Engineer: The target is the probable 2-oxoglutarate-dependent dioxygenase AOP1 from Coffea: MIFESYGVGKYSDCHMESTSYLLRANAYRVPHEKEPNLGIIPHTDTSFVSVVKQDSVQGLQVQLKDGTWIPVHLPQSSFAVIAGDAMLAWSNGRVQPCFHRVIMKEKARFSIALFSFHKGVVQVPKELADDDYPLRFKSFDHFGLLNFRLKNPALSSQERVKAYCGIKDAWESINSCVGSQTQPN

The starting minibinder is: MILTFKYGDYILIIIIDDDDDDNSFQLVIIIQKKKKKDDDDDDDDDIKKYIKIVIKIIWKLILYRSN

Backbone model:
Amino acid sequence: MIFESYGVGKYSDCHMESTSYLLRANAYRVPHEKEPNLGIIPHTDTSFVSVVKQDSVQGLQVQLKDGTWIPVHLPQSSFAVIAGDAMLAWSNGRVQPCFHRVIMKEKARFSIALFSFHKGVVQVPKELADDDYPLRFKSFDHFGLLNFRLKNPALSSQERVKAYCGIKDAWESINSCVGSQTQPN
Amino acid sequence: MILTFKYGDYILIIIIDDDDDDNSFQLVIIIQKKKKKDDDDDDDDDIKKYIKIVIKIIWKLILYRSN
């Protein structure tokens, strides 16, 4: 089967025109002997995607679906691109956000992360829902999702996205149906 | 599963975790640009290219799984 990218090109070009970027520089000092070796605790990003570049000191790890942590080795001059919470919603539940952490060792580590955010409403492409795979997420304001995360720090990533823009009938009796009616402002 | 291939001036390493029956997958894409040092002062000029590549890959993976 030949995969045609017409729809992909259209969505890709639209995304680029409507994207804002947040740039974050991180410096991780060497932990003292009795400090935890976590530079960043496990989490997902709220972004659409996150682009990560680091110095030669490794530390990025991602968690597989079975709970196993694997290191992501980034050679010099390479970037990692990982999915965020908005990608889960945009893909209609197909692309899980990358649960990741930073493990520190004997050297300081420096990194730069670029977080992509849509400048408005994120909408599931119509091609990603049909009778066999119904729509699971409402259209939502991407910066609204970020604000929702800030106001609800105890929610896990999947709970957060489902509560903010999940469609109740698509998720097994989750209480997110009220969340879809509570758009801020 | 780990896939490696060339895409223009880039080498792509794609780590896919797709061993469940929940119709979802996780991926990490490592993009390595060949031939550095000429314009490495600002990778931001390439950021749209990286994201566009990733979206195309994601879309193709979704379509492949639908078959």
């Amino acid at each position: 089967m030949i995969f045609e990218s017409y729809g992909v090109g259209k969505y890709s070009d639209c995304h680029m025109e409507s994207t804002s970027y947040l740039l974050r520089a991180n410096a991780y000092r060497v932990p003292h002997e009795k400090e935890p070796n976590l530079g960043i605790i496990p989490h997902t990003d709220t972004s659409f995607v996150s682009v990560v570049k680091q110095d030669s000191v490794q530390g990025l790890q991602v968690q597989l679906k079975d709970g196993t942590w694997i290191p992501v080795h980034l050679p010099q001059s390479s970037f990692a691109v990982i999915a965020g919470d908005a990608m889960l919603a945009w893909s209609n539940g197909r692309v899980q956000p990358c649960f990741h952490r930073v493990i520190m060792k004997e050297k300081a580590r420096f990194s730069i992360a670029l977080f992509s955010f849509h400048k408005g409403v994120v909408q599931v492409p119509k091609e990603l829902a049909d009778d066999d795979y119904p729509l699971r997420f409402k259209s939502f304001d991407h910066f609204g999702l970020l604000n929702f995360r800030l106001k609800n720090p105890a929610l896990s990533s999947q709970e957060r996205v489902k509560a903010y823009c999940g469609i109740k009938d698509a998720w097994e009796s989750i209480n997110s149906c009220v969340g879809s009616q509570t758009q801020p402002n | 599963m780990i896939l490696t291939f060339k895409y223009g001036d880039y080498i792509l390493i794609i780590i896919i975790d797709d061993d469940d029956d929940d119709n979802s997958f996780q991926l990490v894409i490592i993009i390595q640009k060949k031939k550095k040092k000429d314009d490495d002062d600002d990778d931001d000029d390439d950021i749209k290219k990286y994201i566009k590549i990733v979206i195309k890959i994601i879309w193709k993976l979704i379509l492949y799984r639908s078959n």

Analyst: All structures and outcomes here come from computation, not measurement.

Engineer: What does isoleucine 47 to methionine do in the binder's helix?

Analyst: Predicted affinity increases, making this variant the reference, the design we build on and compare against. The starting binder has no reliable placement, but now Met47 settles against the target's Val51, Phe79, Ile112, Ala113 and Leu114. A flexible, unbranched side chain probably fits this hydrophobic patch better.

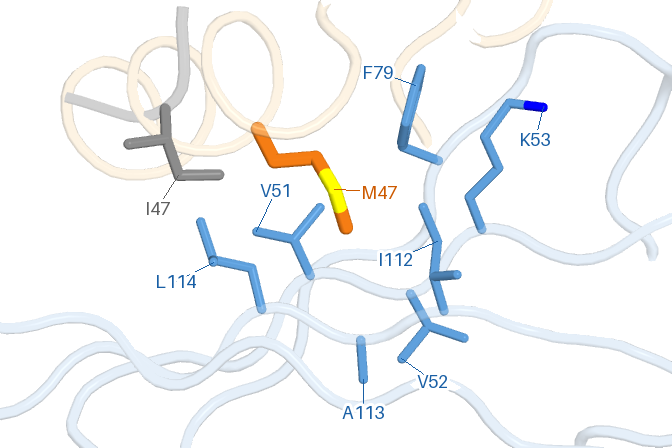
Isoleucine 47 to methionine, with the old side chain gray, the new one orange, and target residues including Val51, Phe79 and Leu114 blue. Dashes in these pictures mark polar contacts in a single prediction; the text follows the consensus of the predictions, so the two can differ.

Engineer: What about asparagine 23 to serine in a loop, with isoleucine 30 to methionine in the third strand?

Analyst: Predicted affinity falls sharply, and the reference stays. Binder Asn23 lies against target Tyr133 in the reference, and binder Ile30 against target Val72 and Leu74. The variant has no dependable pose, and this pairing alone cannot show why.

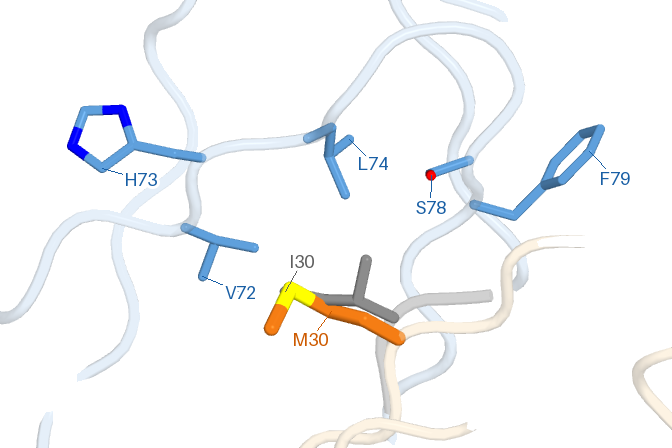
Isoleucine 30 to methionine, near target Val72, Leu74 and Phe79.

Engineer: And phenylalanine 25 to alanine in that loop, plus lysine 60 to leucine in the helix?

Analyst: The pair is computed to be very unfavorable and is dropped. In the reference, binder Phe25 rests on target Val95 and makes backbone hydrogen bonds with target Arg94 and Gln96, while binder Lys60 has no lasting contact. Losing the ring is the likelier reason the variant cannot be placed reliably, though neither substitution is isolated.

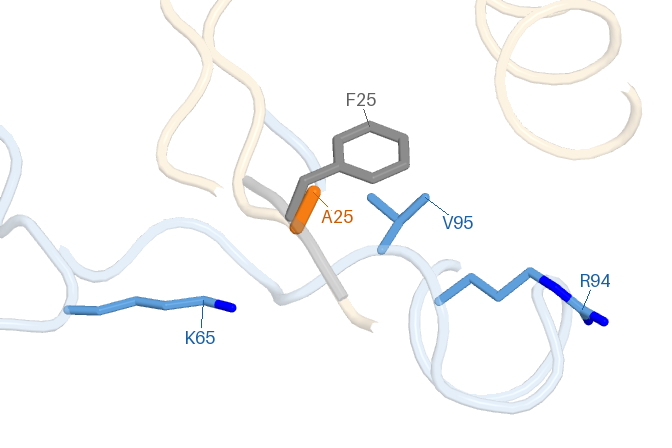
Phenylalanine 25 to alanine, beside target Lys65, Arg94 and Val95.

Engineer: Suppose we change isoleucine 31 to glutamate and glutamine 32 to leucine in the third strand, and isoleucine 55 to methionine in the helix?

Analyst: That variant is predicted to bind far more weakly, without a trustworthy pose, so the reference stands. There, binder Ile31 pairs its backbone with target Phe79 and contacts target Val81. Binder Gln32 only grazes target Ser77 and Ser78, as binder Ile55 does target Met87. A charge on this hydrophobic strand may be costly, but any of the three could contribute.

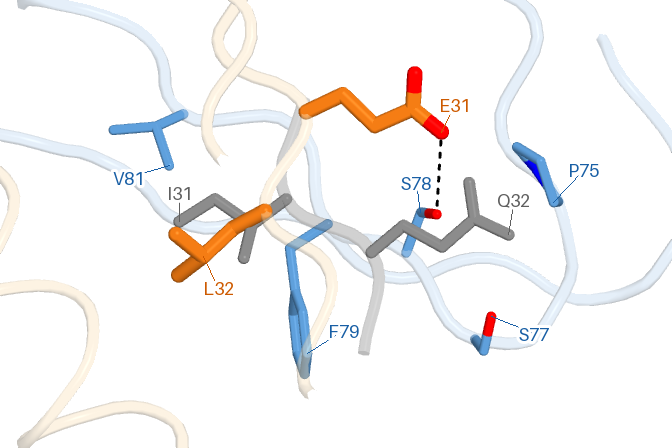
Isoleucine 31 to glutamate and glutamine 32 to leucine, with target Ser77, Ser78, Phe79 and Val81.

Engineer: What does asparagine 23 to serine do alone?

Analyst: It is predicted to be harmless, but brings no gain and is not kept. Serine still touches target Tyr133 and adds a hydrogen bond to it, while a backbone hydrogen bond appears between binder Lys52 and target Ser12. The earlier collapse therefore probably involves methionine at binder position 30.

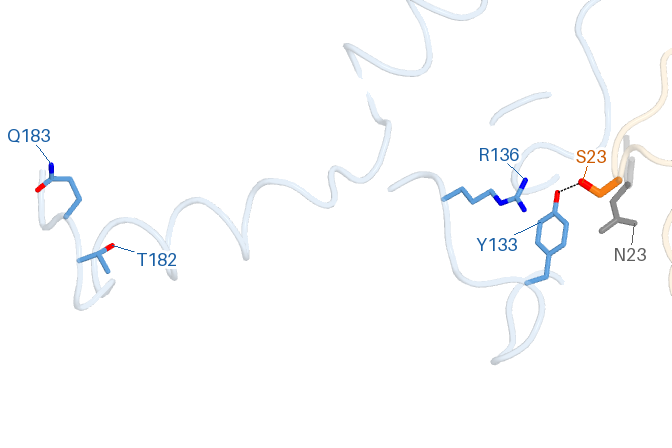
Asparagine 23 to serine, near target Tyr133 and Arg136.

Engineer: How does isoleucine 51 to alanine fare in the helix?

Analyst: Predicted affinity rises, giving a new reference. Isoleucine presses on target Tyr21, Val49 and Val51, which alanine only brushes. Binder Lys48, Tyr50 and Ile55 now reach target Leu114, Val51 and Val49 respectively, although binder Ile62 leaves target Arg94. Less bulk here seems to let the neighboring helix residues seat better.

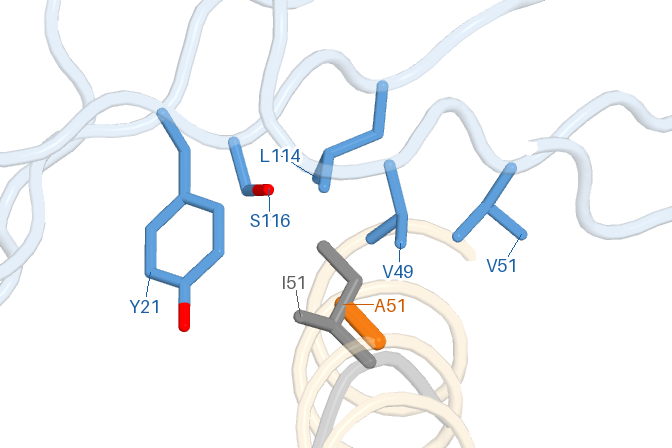
Isoleucine 51 to alanine, facing target Tyr21, Val49 and Val51.

Engineer: What follows from glutamine 26 to isoleucine in the third strand and aspartate 44 to glutamate in the helix?

Analyst: Together they are predicted to be helpful, and both join the reference. Binder position 26 trades a hydrogen bond to the backbone of target Gln63 for packing against target Leu64 and Lys65, keeping its contact with Gln96. Binder Asp44 skims target Leu23 and Leu114, whereas the longer glutamate rests on Leu23. Added nonpolar contact at either site could explain the gain.

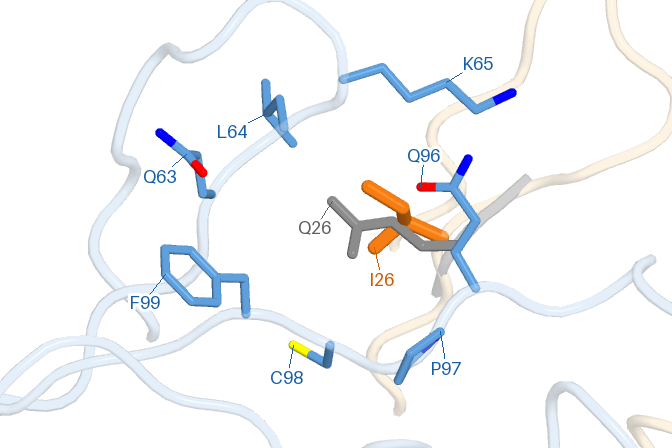
Glutamine 26 to isoleucine, among target Gln63, Leu64, Lys65 and Gln96.

Engineer: In the loop, what about serine 24 to histidine with phenylalanine 25 to leucine?

Analyst: Predicted affinity decreases greatly, so neither is kept. Histidine touches target Lys65 and Gln96 but loses serine's hydrogen bonds to them, and binder Asp22 loses its salt bridge to that lysine. Leucine preserves the backbone bonds but no longer packs against target Arg94. The disrupted polar network is a plausible cause.

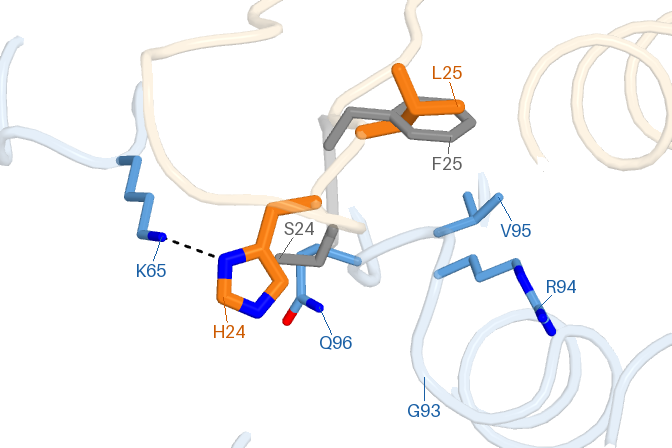
Serine 24 to histidine and phenylalanine 25 to leucine, with target Lys65, Arg94, Val95 and Gln96.

Engineer: And lysine 48 to tryptophan in the helix?

Analyst: It is predicted to be harmful, and lysine stays. Tryptophan keeps the contact with target Tyr21 but exchanges target Leu114 for Met16. Binder Asp43, Glu44 and Met47 lose their respective contacts with target Ile112, Leu23 and Ala113, suggesting that the bulky ring unsettles the start of the helix.

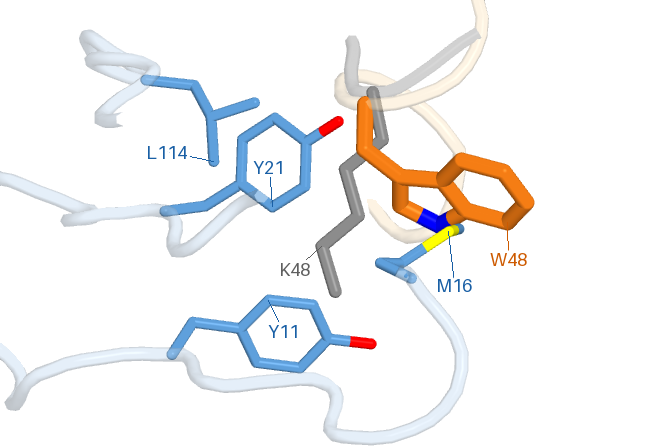
Lysine 48 to tryptophan, near target Met16, Tyr21 and Leu114.

Engineer: Take two loop substitutions, asparagine 23 to glycine and aspartate 42 to serine.

Analyst: Predicted affinity is about unchanged, and the reference holds. Glycine gives up target Tyr133 and just brushes target Arg94, so the tyrosine contact looks dispensable. Binder position 42 has no persistent partner with either side chain.

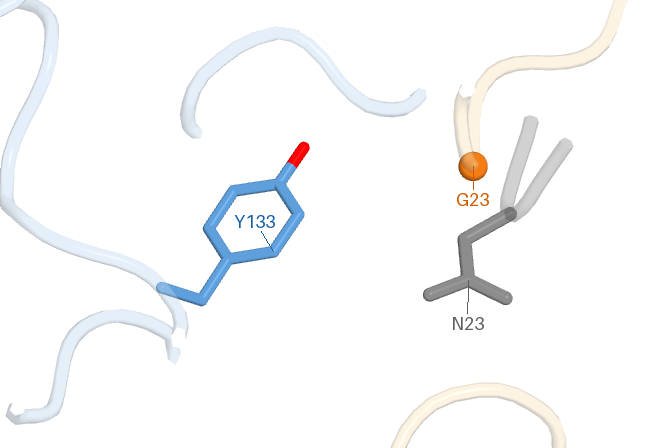
Asparagine 23 to glycine, beside target Tyr133.

Engineer: What of aspartate 46 to leucine and tyrosine 50 to phenylalanine, both in the helix?

Analyst: This variant is predicted to bind more tightly and becomes the reference. Leucine lightly touches target Phe79, where aspartate has no stable contact. Binder Phe50 keeps target Phe79 but releases Val51, and binder Met47 gains target Val52. Removing a charge and a hydroxyl may suit this nonpolar surface, though their effects cannot be separated.

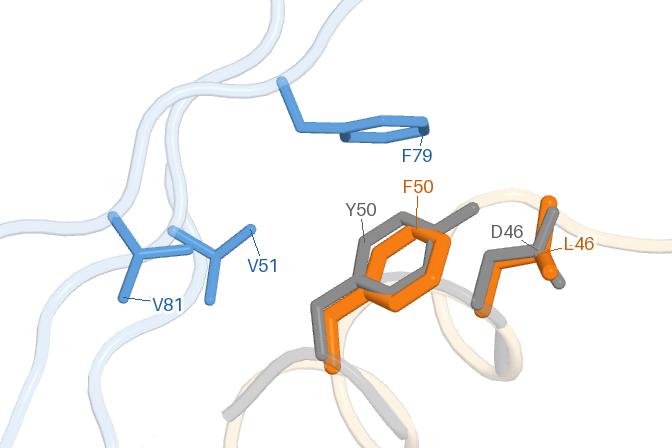
Tyrosine 50 to phenylalanine and aspartate 46 to leucine, with target Val51, Phe79 and Val81.

Engineer: How about serine 24 to threonine in the loop, with leucine 27 to proline and lysine 33 to proline in the third strand?

Analyst: The combination is computed to be favorable, and all three enter the reference. Threonine retains hydrogen bonding to target Lys65 while losing Gln96. Binder position 27 moves from glancing contacts with target Val81, Ile82 and Ala83 to packing against Val95, and binder Pro33 sits more firmly on target Ser77. Proline often disrupts strands, but these flank the stretch that pairs with the target and might stiffen it. No single substitution can take the credit.

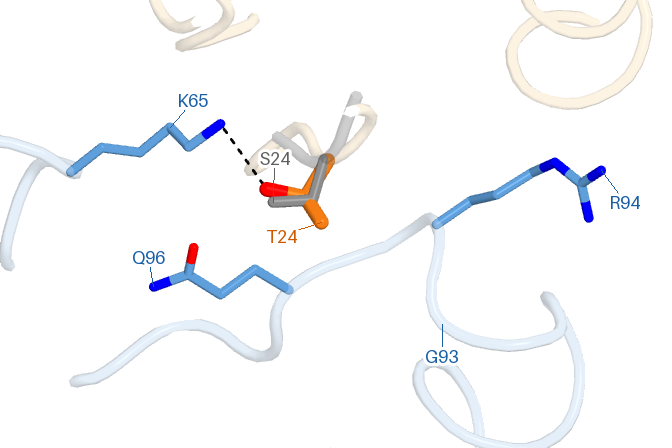
Serine 24 to threonine, near target Lys65, Arg94 and Gln96.

Engineer: What happens with aspartate 17 to tyrosine in the second strand and aspartate 43 to asparagine in the helix?

Analyst: Predicted affinity stays roughly level, so both aspartates remain. Tyrosine keeps target Leu64 and gains Ile70, but loses the hydrogen bond to the backbone of target Lys65. Asparagine replaces a salt bridge to target Lys53 with a hydrogen bond and touches target Ile112. These exchanges may cancel out.

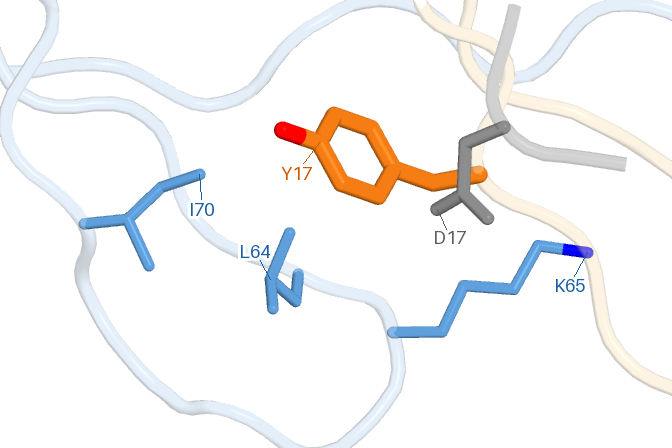
Aspartate 17 to tyrosine, with target Leu64, Lys65 and Ile70.

Engineer: And phenylalanine 25 to tyrosine in the loop, alongside alanine 51 to lysine in the helix?

Analyst: Predicted affinity falls steeply, and the variant is discarded. The binder shifts, with Tyr25 lying against target Lys65 and Gln96 without phenylalanine's backbone bonds. Binder Lys51 meets target Phe48 instead of the patch around Val49 and Val51. Either the added hydroxyl or a long, charged side chain in a tight hydrophobic space could force the move.

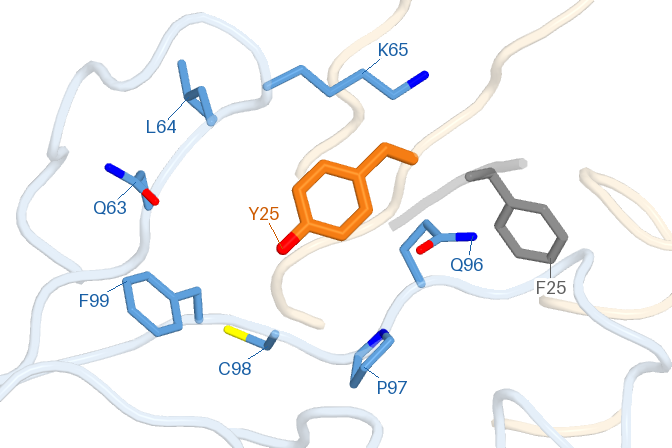
Phenylalanine 25 to tyrosine, near target Lys65, Gln96 and Cys98.

Engineer: What does threonine 4 to isoleucine do in the first strand?

Analyst: It is computed to be neutral and is not adopted. Neither side chain engages the target consistently, which probably explains the indifference.

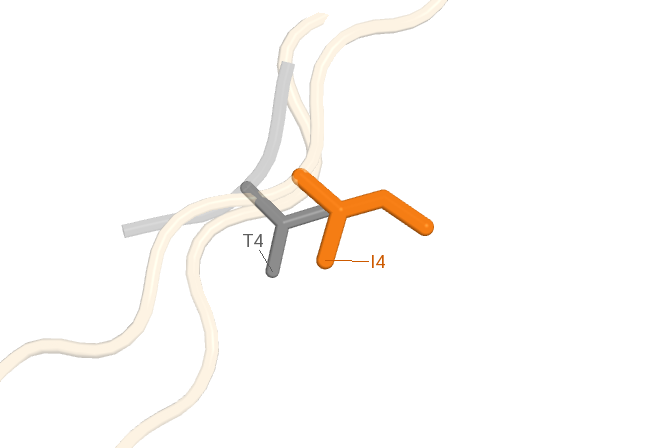
Threonine 4 to isoleucine, with no target residue near enough to draw.

Engineer: What about tyrosine 7 to isoleucine in that strand, aspartate 9 to glycine in a loop, and valine 54 to alanine in the helix?

Analyst: Predicted affinity hardly moves, and the reference is retained. Binder positions 7 and 9 lack lasting target contacts before and after. Alanine still reaches target Val81 as valine does, so the smaller side chain may suffice.

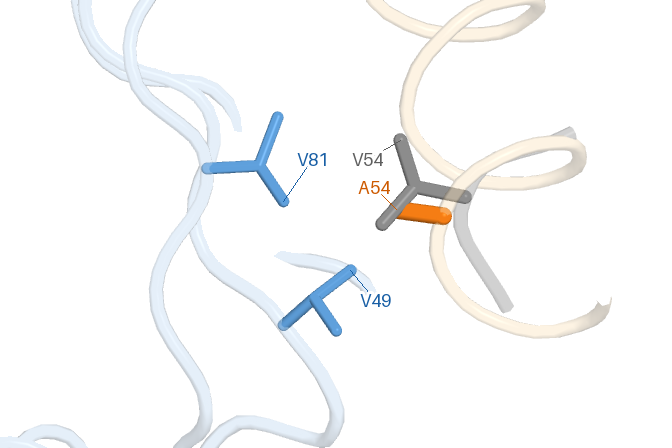
Valine 54 to alanine, facing target Val49 and Val81.

Engineer: Which design comes out best overall?

Analyst: The current reference, which carries Thr24, Ile26, Pro27, Pro33, Glu44, Leu46, Met47, Phe50 and Ala51. It has a confidently modelled interface and is predicted to bind far more tightly than the start.

Its sequence is: MILTFKYGDYILIIIIDDDDDDNTFIPVIIIQPKKKKDDDDDDEDLMKKFAKIVIKIIWKLILYRSN

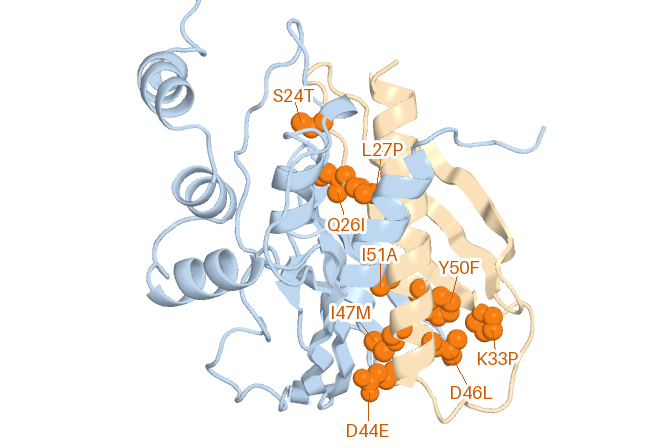
The whole final complex, with the target pale blue, the binder pale orange, and side chains that differ from the start as orange spheres.

Engineer: So what does this target want from a binder?

Analyst: The predictions favor a helix with a well-fitted hydrophobic face. The clearest evidence is for flexible methionine at binder position 47, against target Val51, Phe79 and Leu114, and small alanine at binder position 51. Binder Phe50 covers target Phe79, while binder Trp59 and Ile62, never varied, extend the interface toward target Trp90 and Leu128.

They also favor a nonpolar strand, with binder Ile29 and Ile31 pairing with the backbones of target Val81 and Phe79, and branched isoleucines at binder positions 26 and 30. In the preceding loop, they favor a small hydroxyl side chain at 24 to bond with target Lys65, and phenylalanine at 25 against target Arg94 and Val95.

They disfavor tryptophan at binder position 48. With less certainty, since these substitutions come with others, they also argue against replacing binder Phe25 or introducing histidine at 24, methionine at 30, or a charge at 31 or 51.